Fitting a nanobody to RQC P-site tRNA stabilizing factor

This site on the RQC P-site tRNA stabilizing factor from Oscillospiraceae poses a mixed chemical problem. Lysines and arginines, which prefer water, lie beside hydrophobic side chains, which prefer burial, and one binder surface must meet both.

Target sequence: MRLDKYLKVSRIIKRRTVANEVCDAGKAVVNGKVARASYDVKVGDVVELNFESRSVKFRVDKVVETIRKEDVSSMYTPL

Starting nanobody: QVQLQESGGGLVQAGGSLRLSCTTSGRNTSIYWISWFRQAPGEEREFVGAISVLFGITEYADSVKGRFTISRDNAKNTFYLQMNSLKTEDTAVYYCAADPASEHGYYWGYDYWGQGTQVTVSS

Folding the sequences together gives this model.
Amino acid sequence: MRLDKYLKVSRIIKRRTVANEVCDAGKAVVNGKVARASYDVKVGDVVELNFESRSVKFRVDKVVETIRKEDVSSMYTPL
Amino acid sequence: QVQLQESGGGLVQAGGSLRLSCTTSGRNTSIYWISWFRQAPGEEREFVGAISVLFGITEYADSVKGRFTISRDNAKNTFYLQMNSLKTEDTAVYYCAADPASEHGYYWGYDYWGQGTQVTVSS
Repeated sequence: MRLDKYLKVSRIIKRRTVANEVCDAGKAVVNGKVARASYDVKVGDVVELNFESRSVKFRVDKVVETIRKEDVSSMYTPL
Repeated sequence: QVQLQESGGGLVQAGGSLRLSCTTSGRNTSIYWISWFRQAPGEEREFVGAISVLFGITEYADSVKGRFTISRDNAKNTFYLQMNSLKTEDTAVYYCAADPASEHGYYWGYDYWGQGTQVTVSS
């Protein structure tokens, strides 16, 4: 699954276009390497999103294309 | 059920500032995003911005970027919309909305809305 799609499906980022922009601006780091929006996300990946005033870090726990709204928080573990 | 109440609206001069509050009550543990919308008379409801409840990531409409800031007070389950450099076109009823996890199906949507608070910007 593309990183930008994962960020939207997991509701970590609200809009897919914003997720794409974050990744392609070099703000997304996966396992210590800058990742593009097309990066293929895997379970166990550690993702860091670096914004001007805030960094967000989490581990990928589930990669699914569709998920019930109540189960979305199972997709990740905040670090 | 999630209940939302907006407050802090009023009359303000152009170039001025105003802070709106959205207080949440009920089950808040499954809310992923709190969003702000606005609606002027005779217009469709317009997205203003949103904040991720867990991560604090913010998103804004282009028309308000650099002027509006969304924040959260975790201790009080309150979300703020700080509006600076206000313009007459910002005049609207402002709503907050929640995207809770507690719904059936797989579709994205906002299931809970506040009653709205009026913001009037005079020249």

All structures and outcomes here are predictions from a structural model, unverified by measurement. Residues are numbered sequentially along each chain, not by an antibody scheme. Each mutant is built on and compared with the best design so far, called the reference.

Problem: Would E59R+Y106W hurt how this binder sticks to the target?

Solution: Yes, it is predicted to hurt badly. In the binder's CDR2 loop, Glu59 forms a salt bridge with target Arg15, hydrogen-bonds to the Lys14 backbone and rests against Lys14 and Val18. Binder Tyr106, in CDR3, has no lasting contact. The mutant cannot be placed reliably. Repulsion from target Arg15 is a plausible cause, though neither edit is tested alone.

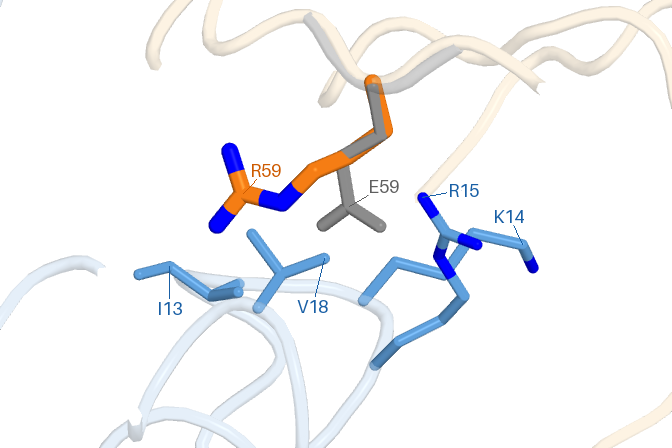
E59R overlaid on the reference pose, with the old side chain gray, the new one orange and target Ile13, Lys14, Arg15 and Val18 blue. These views use one predicted model apiece and draw its polar contacts as dashes; the text follows the consensus of the predictions, so the two can differ.

Problem: Does F55I+D99W strengthen or weaken the complex?

Solution: It greatly weakens the modelled complex, leaving no dependable pose. Binder Phe55, in CDR2, lies against target Ile12, Val56, Tyr76 and Pro78, while binder Asp99, in CDR3, forms salt bridges with target Arg11 and Lys69. Losing either the ring or the charge could be responsible.

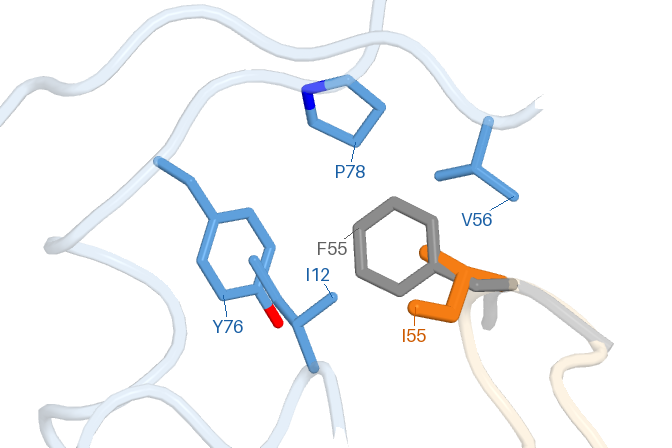
F55I overlaid on the reference pose, near target Ile12, Val56, Tyr76 and Pro78.

Problem: Is the interaction likely to be reinforced by D99R?

Solution: No, it is predicted to be severely undermined. The edit puts a positive charge where the binder's acid pairs with target Arg11 and Lys69. Attraction probably turns into repulsion, and no convincing complex emerges.

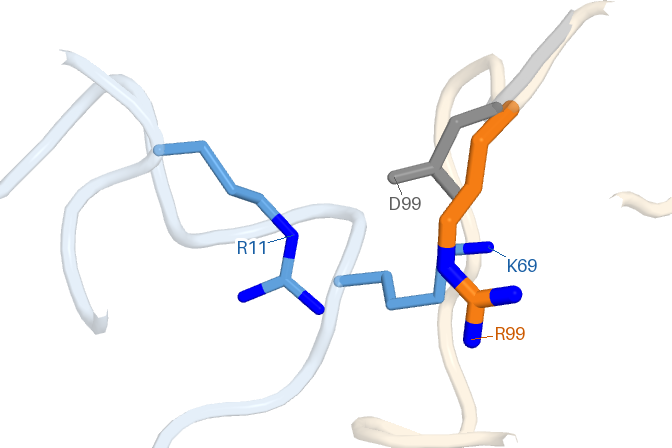
D99R overlaid on the reference pose, near target Arg11 and Lys69.

Problem: Does W33F sacrifice binding strength?

Solution: No, predicted strength improves, and this mutant becomes the reference. Binder Trp33, in CDR1, hydrogen-bonds to the backbone of target Arg11 and touches Ile13 and Lys14. Phenylalanine gives up the bond but packs against all three. The smaller ring may let its neighbours settle differently: binder Phe47 now meets target Lys14 and Arg15, and binder Phe55 gains a backbone hydrogen bond to target Arg54, although binder Ile57 leaves target Ile12.

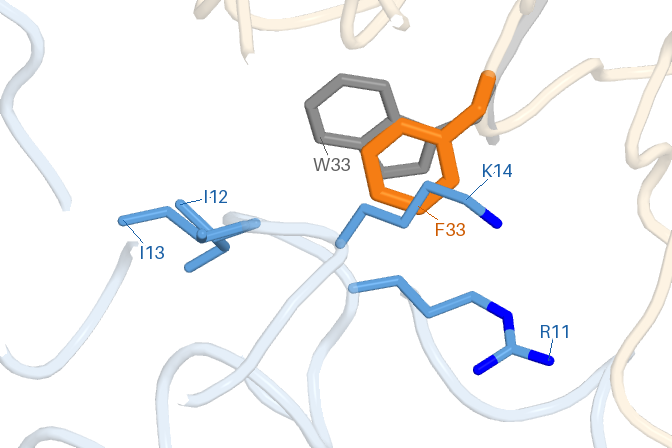
W33F beside target Arg11, Ile12, Ile13 and Lys14.

Problem: Would F33E+W108D leave the nanobody binding any differently from the reference?

Solution: Yes, it is expected to bind far more weakly, and its placement becomes uncertain. Both replaced rings, Phe33 and CDR3's Trp108, lean on target Arg11. An acid may be a poor substitute where Phe33 also covers hydrophobic target Ile13, but this pair cannot assign the blame.

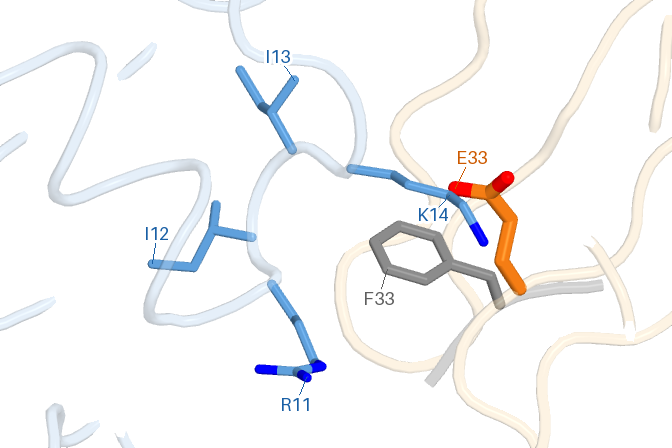
F33E beside target Arg11, Ile12, Ile13 and Lys14.

Problem: Would F55G+Y110L hurt the binder's hold on the target?

Solution: Yes, a large loss is predicted. Glycine removes the binder ring covering target Ile12, Val56 and Tyr76. Leucine lacks the hydroxyl of binder Tyr110, a CDR3 residue that touches and hydrogen-bonds to target Lys14. Either loss could matter, and there is no trustworthy pose to inspect.

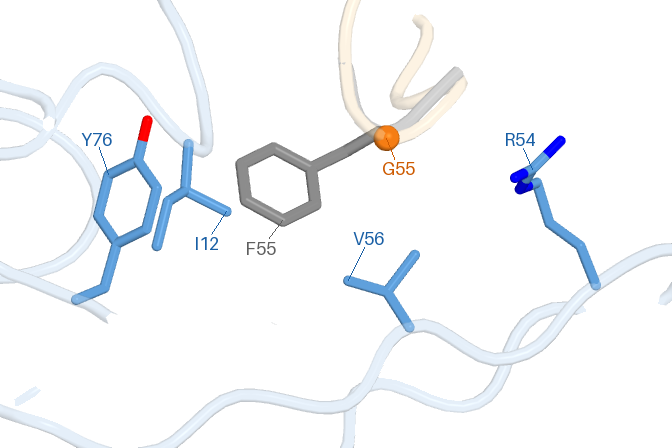
F55G overlaid on the reference pose, near target Ile12, Arg54, Val56 and Tyr76.

Problem: Does Y32M+E103R strengthen or weaken the complex?

Solution: It weakens the predicted complex. In CDR1, methionine keeps Tyr32's packing against target Arg11 and Lys69, but loses Val72 and the hydrogen bond to the Lys69 backbone. Binder position 103, in CDR3, only grazes target Glu70 with either side chain. Salt bridges from binder Asp99 to target Arg11 and binder Asp111 to target Lys69 also disappear, suggesting a wider disturbance.

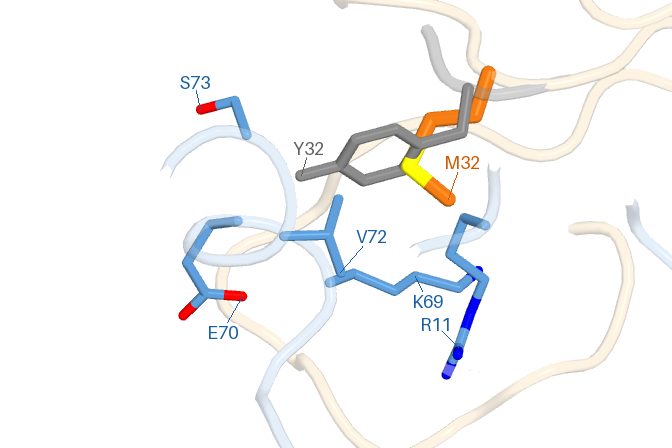
Y32M beside target Arg11, Lys69 and Val72.

Problem: Is the interaction likely to be reinforced by L54D?

Solution: No, the computed interaction is heavily undermined. Binder Leu54, in CDR2, rests against target Tyr76, whereas the mutant has no reliable pose. Aspartate probably pays to shed water beside that ring while offering little hydrophobic surface.

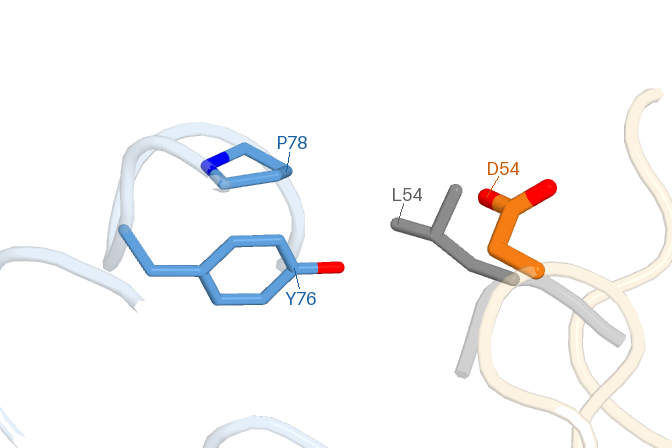
L54D overlaid on the reference pose, near target Tyr76 and Pro78.

Problem: Does F55I alone sacrifice binding strength?

Solution: Yes, much of the predicted strength is sacrificed, along with a well-defined pose. Isoleucine is hydrophobic too, so shape and size seem to matter. Its short, branched chain may fail to span target Ile12, Val56 and Tyr76 as the flat ring does.

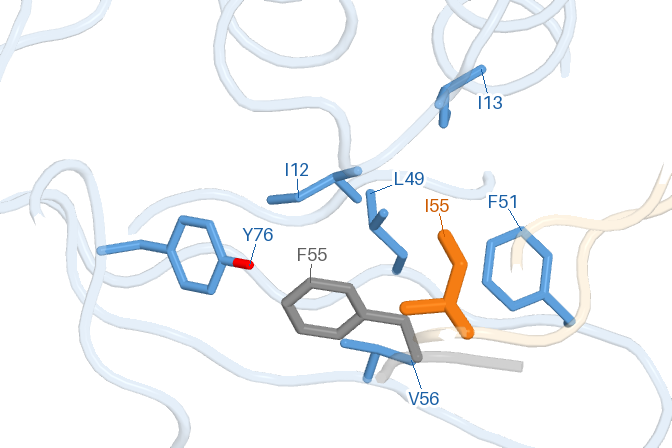
F55I beside target Ile12, Phe51, Val56 and Tyr76.

Problem: Would E59D+W108D leave the nanobody binding any differently?

Solution: No, predicted binding is essentially the same, so the reference stays. The shorter Asp59 loses Glu59's hydrogen bonds to the backbone of target Lys14 and Arg15, but forms a salt bridge with Arg15 and still touches Val18. Binder Asp108 loses the tryptophan's contact with target Arg11 and finds no steady partner. The edits may each be harmless, or they may offset one another.

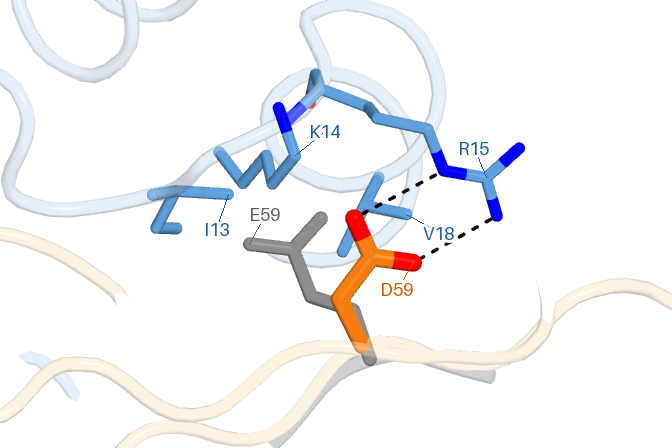
E59D beside target Ile13, Lys14, Arg15 and Val18.

Problem: Would H104G hurt how the binder sticks?

Solution: No, it is actually predicted to help, and the edit is carried forward. Binder His104, in CDR3, only brushes target Glu70, and glycine makes no lasting contact. Binder Tyr110 even loses its hydrogen bond to target Lys14. The contacts do not explain the gain.

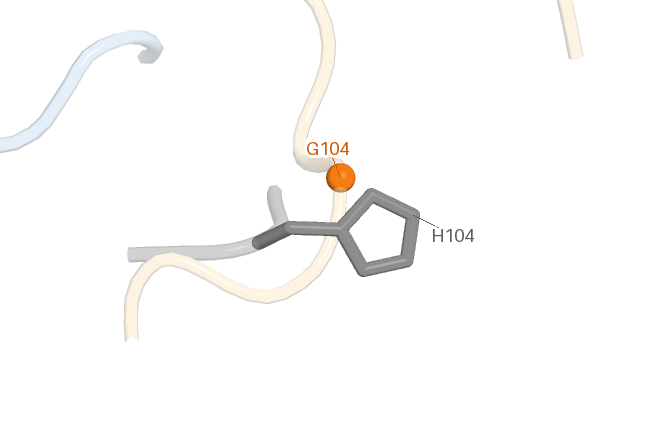
H104G, with no target residue close enough to draw.

Problem: Does E59Y+G109Q strengthen or weaken the complex?

Solution: It sharply weakens the modelled complex, whose arrangement becomes unclear. Bulky, neutral tyrosine replaces the binder acid that bonds to the backbone of target Lys14 and Arg15. Glutamine adds a side chain where CDR3's Gly109 skims target Lys69. Lost hydrogen bonds, crowding or both may be at work.

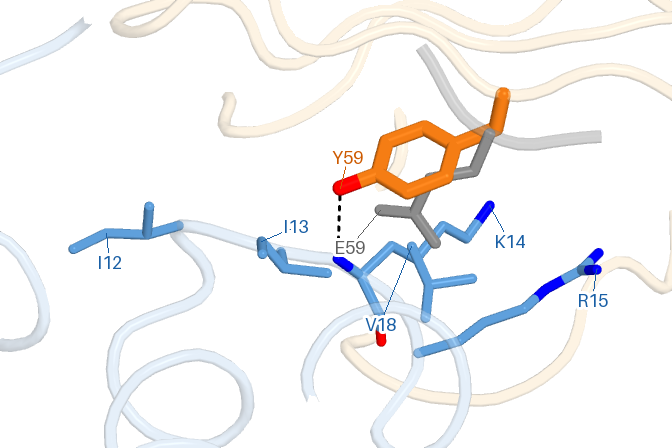
E59Y beside target Ile13, Lys14, Arg15 and Val18.

Problem: Is the interaction likely to be reinforced by I57M+Y106D?

Solution: No, it is predicted to be greatly undermined. In CDR2, methionine keeps Ile57's contacts with target Phe51 and Val56 and adds Ile12 and Leu49. Binder Tyr106 lies against target Arg68 in this reference, and aspartate loses that contact despite its complementary charge. The missing ring may outweigh the added packing, or methionine may itself fit poorly.

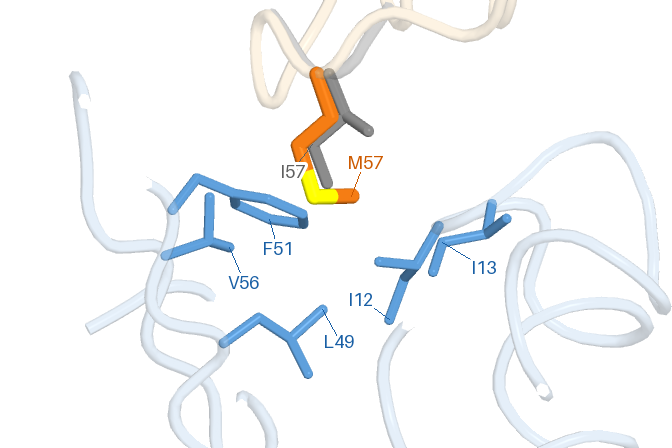
I57M beside target Ile12, Leu49, Phe51 and Val56.

Problem: Does F55N+A101V sacrifice binding strength?

Solution: Yes, expected strength falls steeply, and no credible pose remains. Binder Ala101, in CDR3, bonds backbone to backbone with target Glu70, which valine could in principle also do. Polar asparagine seems ill suited to replace the ring on target Ile12, Val56 and Tyr76. That fits the other Phe55 edits, though valine may contribute.

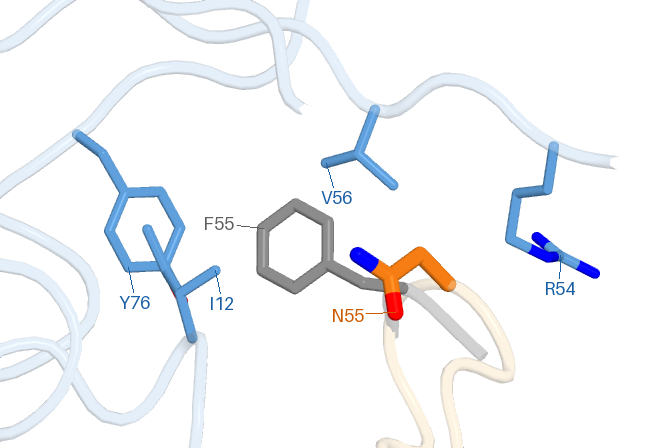
F55N overlaid on the reference pose, near target Ile12, Arg54, Val56 and Tyr76.

Problem: Would S52N+W108D leave the nanobody binding any differently?

Solution: Yes, it is predicted to bind more strongly, and both edits join the reference. In CDR2, Ser52 scarcely reaches target Ile12, whereas the longer asparagine hydrogen-bonds to the backbone of Arg11 and Ile12. Binder Trp108 has no steady contact in the outgoing reference, but Asp108 forms a salt bridge with target Lys8 and bonds through its backbone to Lys14. Asp108 makes neither contact when paired with E59D, so its role seems to depend on its surroundings.

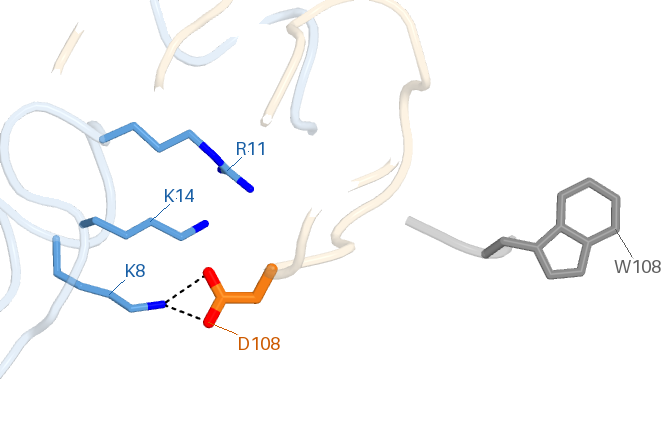
W108D near target Lys8, Arg11 and Lys14, with the old binder laid onto the new pose.

Problem: Would P100V+E103P hurt the binder's grip?

Solution: No, the model says it should help, and both CDR3 edits are kept. Binder Pro100 hardly meets target Lys69, while Val100 makes a backbone hydrogen bond to it. Binder Glu103 has no stable contact, and Pro103 just brushes target Glu70. Moving the rigid proline may favor a useful loop shape, but neither edit can be credited separately.

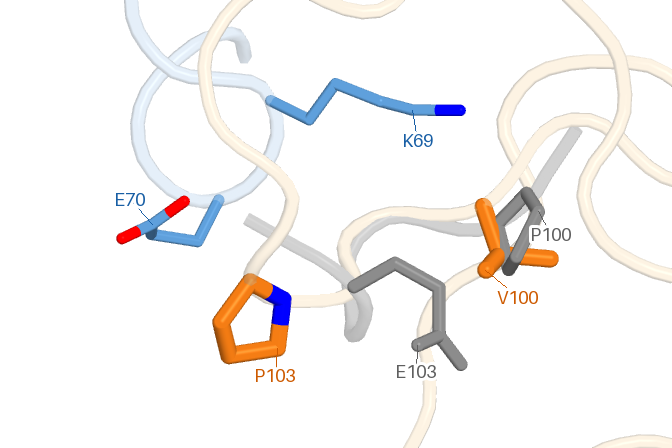
P100V+E103P beside target Lys69 and Glu70.

Problem: Does Y32W strengthen or weaken the complex?

Solution: It greatly weakens the predicted complex. Tryptophan still touches target Arg11 and Val72 but loses tyrosine's hydrogen bond to the Lys69 backbone, as methionine does. Packing also lapses between binder Phe33 and target Ile12, and between binder Asp99 and target Arg11. The hydroxyl probably matters, and the larger ring may displace its neighbours.

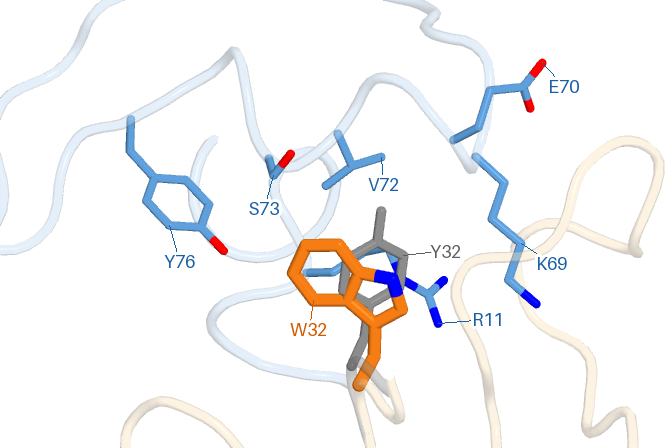
Y32W beside target Arg11, Lys69 and Val72.

The best design overall carries W33F+S52N+P100V+E103P+H104G+W108D. It is predicted to bind far better than the start, with a confidently modelled interface.

Final sequence: QVQLQESGGGLVQAGGSLRLSCTTSGRNTSIYFISWFRQAPGEEREFVGAINVLFGITEYADSVKGRFTISRDNAKNTFYLQMNSLKTEDTAVYYCAADVASPGGYYDGYDYWGQGTQVTVSS

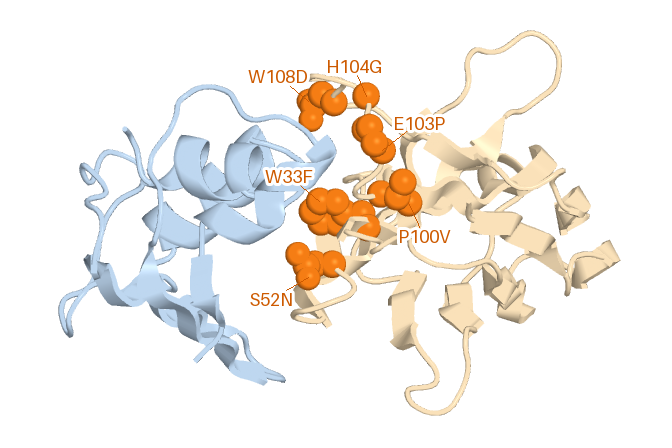
The final complex, with the target pale blue, the binder pale orange and side chains that differ from the start as orange spheres.

The predictions favor well-placed acids facing this target's positive charges. In the final design, binder Asp99 pairs with target Arg11, Lys14 and Lys69, binder Glu59 with target Arg15, binder Asp108 with target Lys8 and Arg11, and binder Asp111 with target Lys69. For the hydrophobic patch around target Ile12, Val56 and Tyr76, they favor the binder's Phe55 ring flanked by Leu54 and Ile57, with phenylalanine rather than tryptophan at position 33. They also favor side chains that hydrogen-bond to the target backbone, as binder Tyr32 and Asn52 do, and a CDR3 containing Val100, Pro103 and Gly104.

On the binder, the predictions argue against replacing Phe55 or Tyr32, putting an acid at position 54 or reversing the charge at 99. With less certainty, since the evidence comes from paired edits, they also discourage an acid at 33 or 106 and the loss of the acid at 59.